# Designing a minibinder for SsrA-binding protein

The target is bacterial SsrA-binding protein: MAAKRGKTAPKDAAGVKIVARNKEASRRWEVLETYEAGLVLTGTEVKALREGNVQISDAYAIVKDGGAYLLNLHIGPYKAAGPHLQHEPTRTRKLLLHRRELERLLGKVQQKGLSLVPLDVHFRRGWAKVTLGLCRGKHKQDRREDLKRRQADREMARYLKR

The starting minibinder is: SLFDEDQKFETEEELEEVAEKAYIELMEMYQDLLENESGEEALDKLYKLYERMDQFFEDRFEEFERERRQ

The two are predicted to dock like this:
């Protein structure tokens, strides 16, 4: 029963409205498995996302401390709120997954060369969701660049906790 | 309470509006717990509520889809 929601979401257009697709994913990534996750947003982020003000191509997900997080997802400003009331466009966002799925992903992501890549952002019946791909880089250079980014992000997270 | 599991909906549009509002309220609760660095137990309870509501709304939407097929 893998990915009953994420694997077939584009196949059943009823109730699913795709806001952004990761167009670089097919070039860079071999998708091994897919998972659908909830996405924790603020009110202004939901509104901006409905307007399509989102950039997904540089985003990636990590699993740590029993949770999943989406990094580098850019959700632009919501026009009506003005610039001082805006959310931080690329803030780290919590992903919502079943505990069983989190445990499975943690084990697989610890394998060398595997990454969690958001494949799309969509609304399912009005709820914001992300299709996550468990991926392997198609090229040796892409796998090396991904490993370097993960190391840098772990070191940055340690500094932010200080 | 955030939602009534016995609530009935006259139209699909009403269901859509209620589901969207429920999502926003859940997300505000998540933001509050995360900002206050709430413990694992509180987050687990909220996730269980999220899961139940997500399934509840999906089931209600499927009922409208089934009615349209008939």
């Amino acid at each position: 029963m893998a990915a009953k929601r994420g694997k077939t979401a584009p196949k059943d257009a009823a109730g699913v409205k795709i806001v952004a697709r990761n167009k670089e994913a097919s070039r860079r990534w071999e998708v091994l498995e897919t998972y659908e996750a909830g996405l924790v947003l603020t009110g202004t982020e939901v509104k901006a996302l409905r307007e399509g003000n989102v950039q997904i191509s540089d985003a990636y997900a990590i699993v740590k401390d029993g949770g999943a997080y989406l990094l580098n997802l850019h959700i632009g400003p919501y026009k009506a709120a003005g610039p001082h009331l805006q959310h931080e466009p690329t803030r780290t966002r919590k992903l919502l997954l079943h505990r069983r799925e989190l445990e499975r992903l943690l084990g697989k992501v610890q394998q060398k060369g595997l990454s969690l890549v958001p494949l799309d952002v969509h609304f399912r019946r009005g709820w914001a969701k992300v299709t996550l791909g468990l991926c392997r880089g198609k090229h040796k250079q892409d796998r090396r660049e991904d490993l370097k980014r993960r190391q840098a992000d772990r070191e940055m997270a340690r500094y932010l906790k200080r | 309470s955030l939602f009534d599991e016995d609530q009935k909906f006259e139209t699909e549009e009403e269901l859509e509006e209620v589901a969207e509002k429920a999502y926003i309220e859940l997300m505000e609760m998540y933001q509050d717990l995360l900002e206050n660095e709430s413990g694992e137990e509180a987050l687990d309870k909220l996730y269980k509520l999220y899961e139940r509501m997500d399934q509840f709304f999906e089931d209600r939407f499927e009922e409208f889809e089934r009615e349209r097929r008939q």

Every structure and binding effect here is computed rather than measured.

## The binder's two helices

In helix 1, A19 makes a backbone hydrogen bond to the target's W127, while Q31 and L34 touch its T42 and K94. What do A19F, Q31M and L34Y do?

They are predicted to be very harmful, leaving no reliable pose. Added bulk may crowd the interface, and the starting design stays.

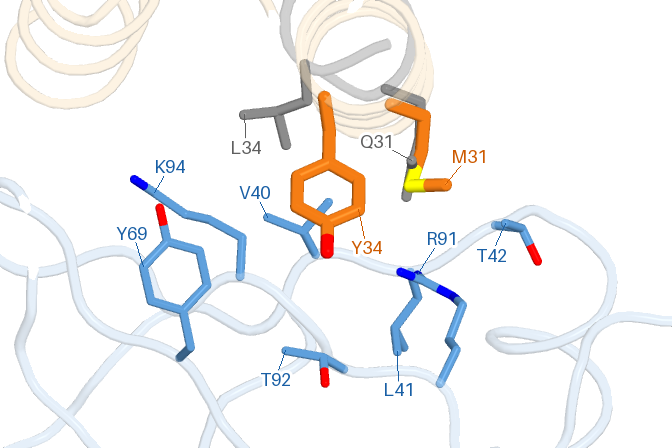
Binder mutations Q31M and L34Y near target T42 and K94, with old side chains gray, new ones orange and target residues blue. In every panel, a dashed line is a polar contact in that particular model; only those that persist from model to model count as bonds in the text.

Y23 hydrogen-bonds to the target's L39 backbone and rests on its W127 and A128. In helix 2, D54, E58 and E65 form salt bridges with target K129 and R125. How do Y23D, D54G, E58R and E65K fare?

Predicted affinity decreases sharply, and placement becomes uncertain. Losing a ring and putting positive charges beside an arginine could both contribute.

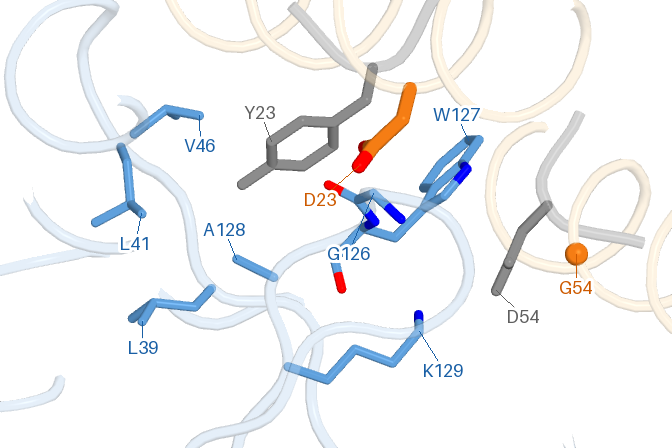
Y23D and D54G near target L39, W127 and K129.

What if A19G and Y23V, beside target W127, accompany D54E and E65D, which keep the charges facing target K129 and R125?

The modelled interaction gets much weaker, with no clear pose. Preserving charge is not enough here, perhaps because valine cannot replace tyrosine's reach and hydroxyl.

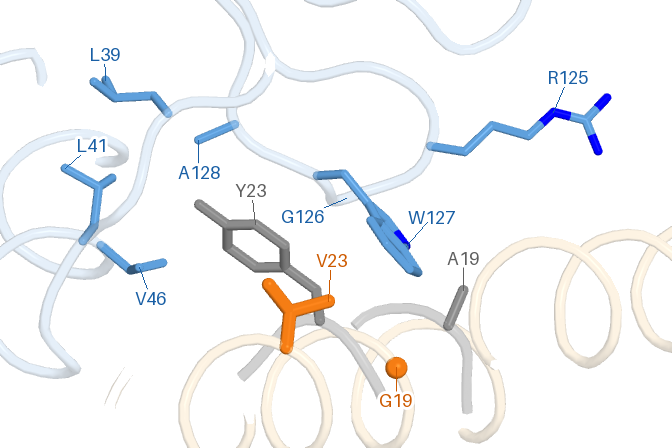
Y23V and A19G near target L39, R125 and W127.

M27 touches target V40, Y47 hydrogen-bonds to the backbone of target L97 and H98, F61 lies against target R125, and Q55 has no steady partner. What follows from M27F, Y47F, Q55L and F61L?

The set is computed to be strongly unfavorable, without a dependable pose. Y47's lost hydroxyl may matter in this arrangement, but four changes obscure the cause.

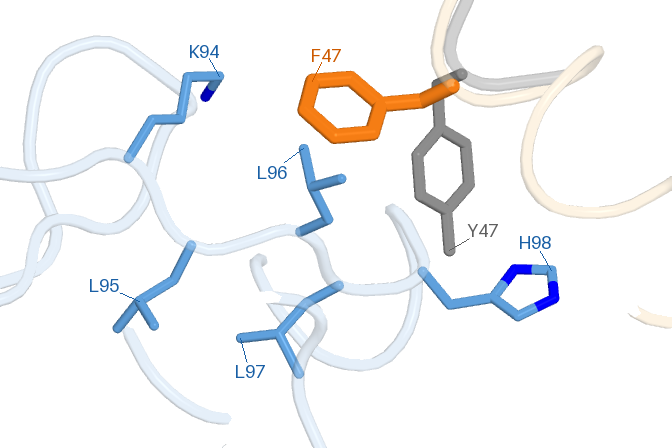
Y47F, overlaid on the earlier pose, near target L96, L97 and H98.

E20 pairs with target R50, Y50 contacts target L96, W127 and K129, and F61 and E65 meet target R125. Do E20S, Y50L, F61Y and E65I help or hurt?

They are predicted to weaken binding greatly, and the binder finds no settled position. Removing two salt-bridging acids and an aromatic ring is a plausible cause.

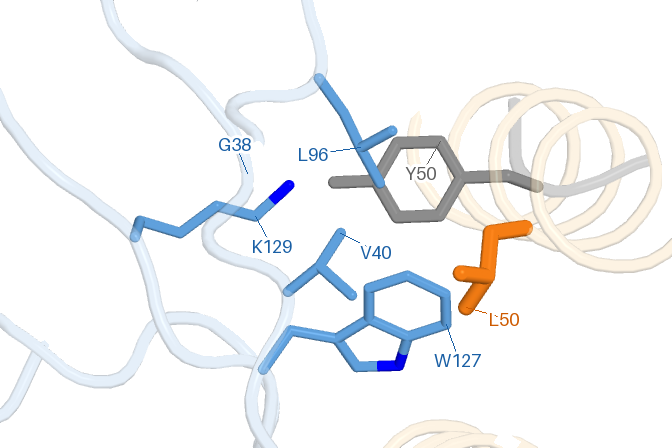
Y50L near target L96, W127 and K129.

## Around the target's W127

Y23 and F57 both lean on target W127, and E58 pairs with target R125. What happens with Y23E, F57L and E58D?

Predicted affinity decreases. In a shifted pose, E23 and L57 still touch W127, and D58 pairs with target R124 and R125. However, the hydrogen bonds to the backbone of target L39 and from binder A19 to W127 disappear, which may outweigh the gains.

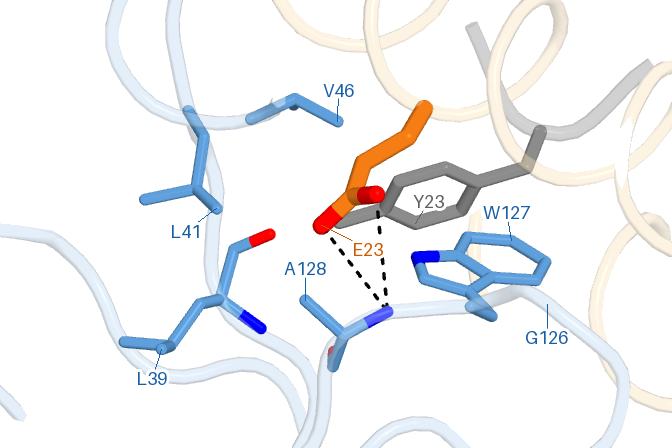
Y23E near target L39, V46, W127 and A128.

Still in the starting design, Y23, Q31, L34 and F61 touch target W127, T42, K94 and R125, respectively. How does the combination Y23V, Q31K, L34W and F61S do?

It is predicted to be very harmful, with no trustworthy pose. Two aromatic contacts are removed, and the new lysine may suit this basic target poorly.

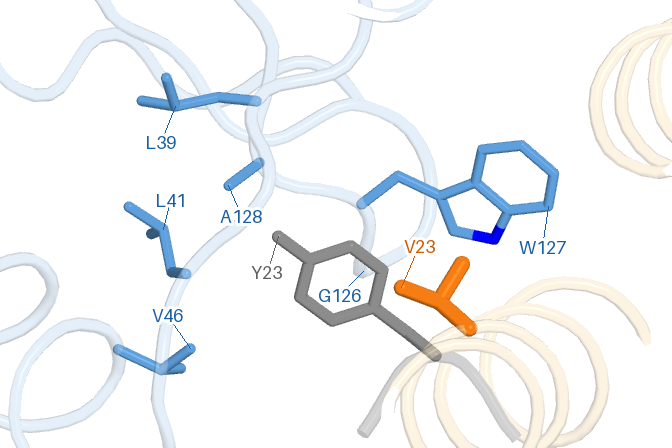
Y23V near target L39, W127 and A128.

A19 adjoins target W127, M27 touches its V40, and F61 and E65 flank its R125. What comes of A19V, M27K, F61Y and E65H?

The modelled interaction gets far weaker and its geometry unclear. Lysine beside a hydrophobic patch and the loss of an acid are possible reasons.

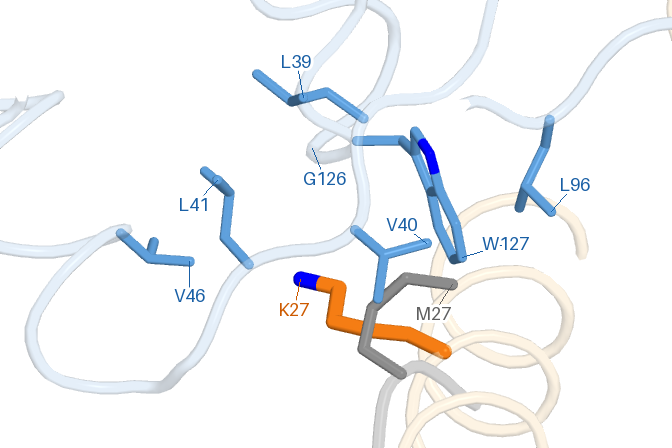
M27K near target V40, L41 and W127.

Given those same contacts for A19 and M27, and no steady one for R66, what do A19S, M27A and R66E do?

They are predicted to strengthen binding, and all three carry forward. S19 keeps the backbone bond and adds hydrogen bonds to target W127 and the R125 backbone. The pose shifts, with A27 touching target T42 and forming a backbone-to-backbone hydrogen bond with target G43. E66 has no steady partner. Small side chains probably let helix 1 sit closer, though no mutation is tested alone.

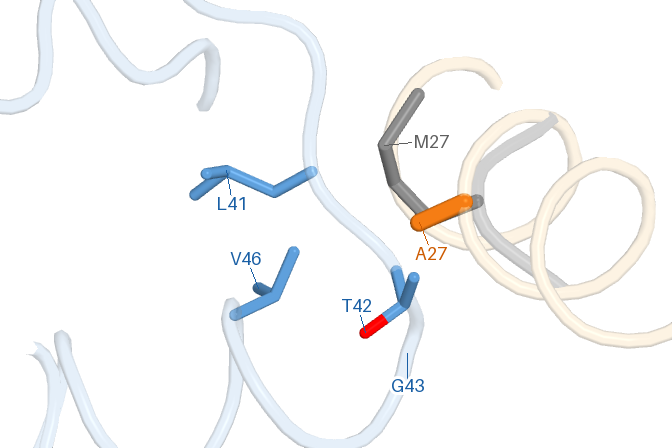
M27A near target T42 and G43, with the old binder overlaid on the new pose.

## Helix 2 and its neighbors

In the best design so far, Y47 touches target V40 and K94, M53 touches target W127, and L15 and L43 lack steady contacts. What about L15A, L43F, Y47F and M53A?

Predicted affinity increases, and all four are kept. F47 and A53 retain those contacts, F43 reaches target R162, A15 stays free, and binder E12 gains a salt bridge to target R125. These additions may explain the gain. Y47F also appeared in a losing round, but here the tyrosine had already lost its hydrogen bonds to the target, so its hydroxyl was probably dispensable.

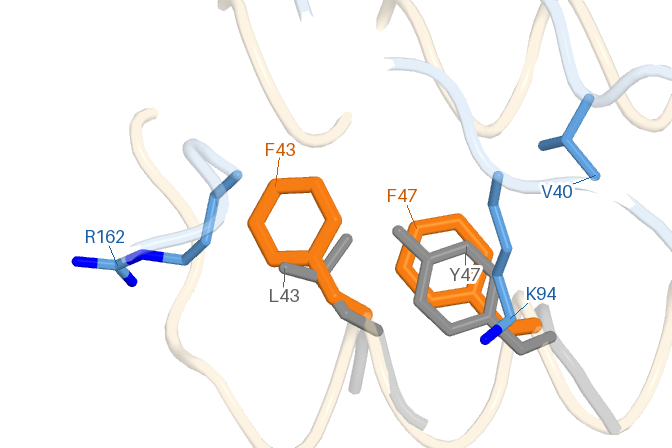
Y47F and L43F near target V40, K94 and R162.

Y23 still bonds to target L39, Q31 now bonds to the backbone of target G43 and T44, and D54 meets target L96, W127 and K129. How do Y23S, Q31L and D54E compare?

They are computed to be unfavorable. S23 keeps only W127, L31 merely grazes target T42 and R91, and E54 keeps the salt bridge but leaves L96. The pose moves and binder A27 loses its bond to G43, so forfeited backbone hydrogen bonds are a likely cause.

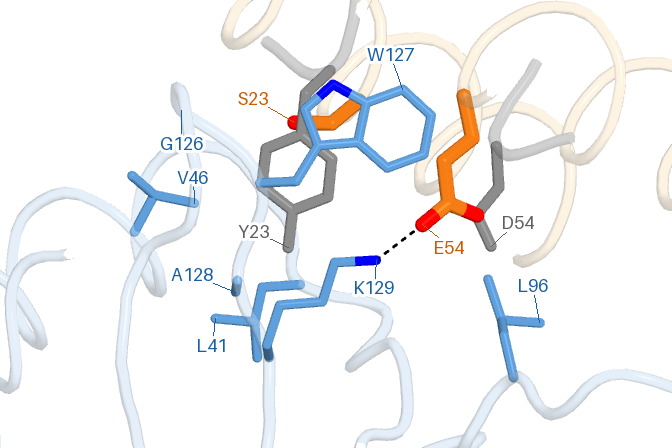
Y23S and D54E near target L96, W127 and K129.

E20 pairs with target R50, which I24 only brushes, and D54 pairs with target K129. What if they become E20A, I24L and D54E?

This round is predicted to be very harmful and yields no credible pose. Alanine cannot form E20's salt bridge, and the longer acid at 54 may fit poorly.

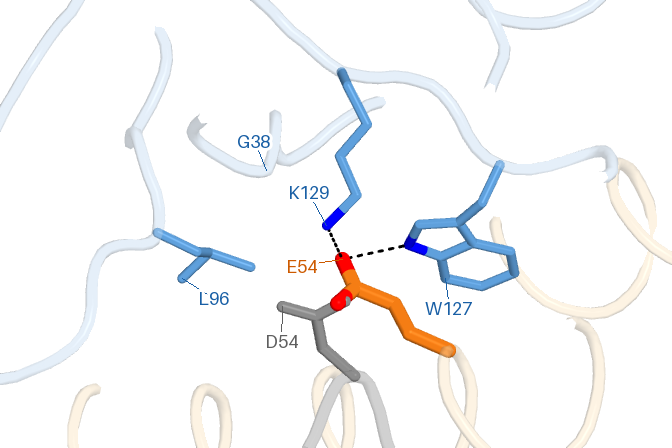
D54E near target L96, W127 and K129.

E16 and F61 touch target R125, E58 hydrogen-bonds to target H98, and E40 has no steady partner. What is the effect of E16A, E40Q, E58W and F61M?

The modelled interaction gets much weaker. A16 and M61 still touch R125, Q40 skims target K161 and R162, and W58 trades H98 for target T8, A9 and R124. The contacts hardly explain so large a drop, though removing three acids may lessen attraction to the basic target.

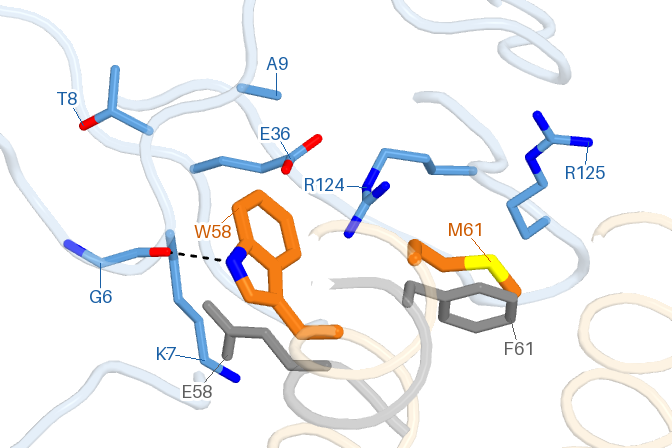
E58W and F61M near target T8, A9, R124 and R125.

## The target's V40 to T44 stretch

A27 sits against target T42 and G43, L34 touches target R162, and the loop residue T11 makes no steady contact. How do T11S, A27M and L34E fare?

Predicted affinity decreases steeply. S11 stays free, E34 barely reaches target Y69 and K94, and M27 returns to target V40. The pose shifts, breaking the G43 bond and pulling binder Y30 off target L41 and T42. This partly reverses the changes seen with M27A, suggesting that position 27 needs to be small.

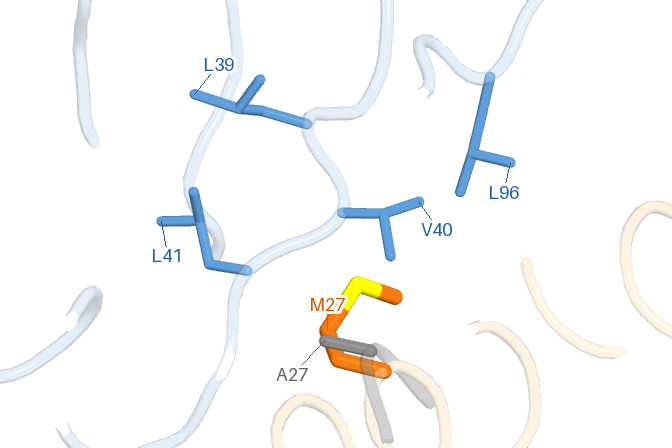
A27M near target V40 and L41, with the old binder overlaid on the new pose.

Y50 now covers target V40 and L96 and bonds to its L41 backbone. E20 pairs with target R50, E28 grazes target G43, and E40 is free. What do E20L, E28R, E40R and Y50D bring?

They are computed to be highly unfavorable, leaving the pose unresolved. Aspartate likely suits the hydrophobic patch poorly, and the added arginines may repel the target.

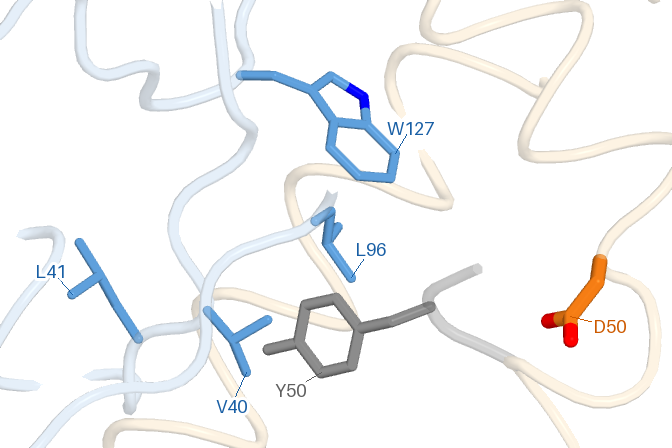
Y50D, overlaid on the earlier pose, near target V40, L41 and L96.

With I24 brushing target R50, and Q31 and Y50 bonded to the target's backbone, what results from I24D, Q31N and Y50V?

They are predicted to weaken binding severely, with no convincing pose. Asparagine may be too short to reach target G43 and T44, and valine lacks tyrosine's hydroxyl.

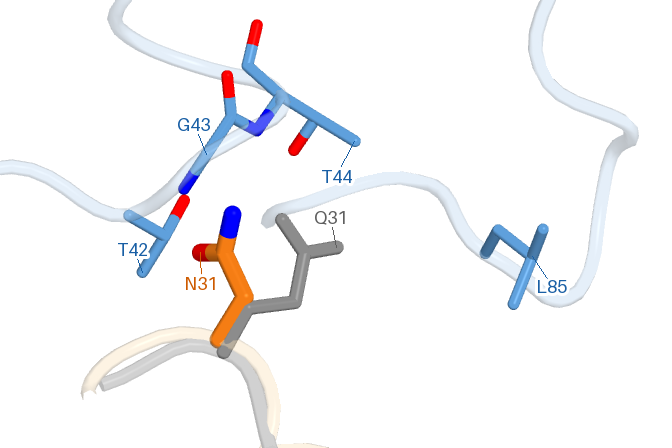
Q31N, overlaid on the earlier pose, near target T42, G43 and T44.

## What the target wants

The best design carries A19S, M27A, R66E, L15A, L43F, Y47F and M53A. Its modelled interface is confident, and it is predicted to bind far better than the start: SLFDEDQKFETEEEAEEVSEKAYIELAEMYQDLLENESGEEAFDKLFKLYERADQFFEDRFEEFEEERRQ

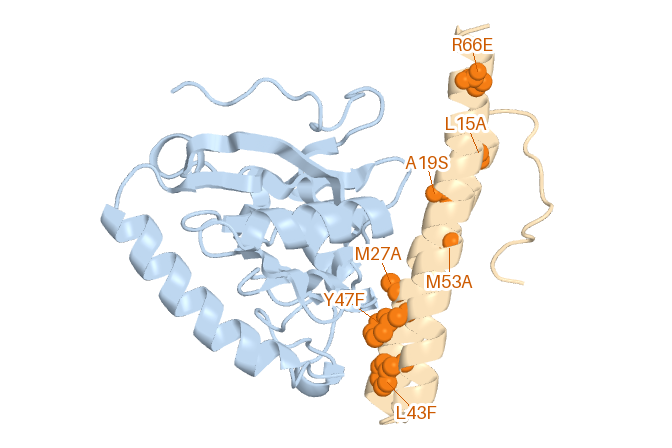
The final complex, with the target pale blue, the binder pale orange and side chains that differ from the start as orange spheres.

Because mutations came in groups, each position's role is an inference. The predictions favor small binder residues where helix 1 approaches the target's backbone: serine at 19 by R125 and W127, and alanine at 27 by T42 and G43. They favor the binder's Y23, Q31 and Y50, whose long side chains hydrogen-bond to the target's backbone between L39 and T44.

Binder L26, A53 and F57 supply nonpolar contact around target W127, while phenylalanines at 43, 47 and 61 meet target R162, V40 and R125. Acids are favored opposite the target's basic residues: E20 at R50, D54 at K129, and E12 and E65 at R125.

The predictions argue against bulk at binder positions 19 and 27, replacing Y23, Q31 or Y50, and removing or reversing the charges that face the target's arginines and lysines.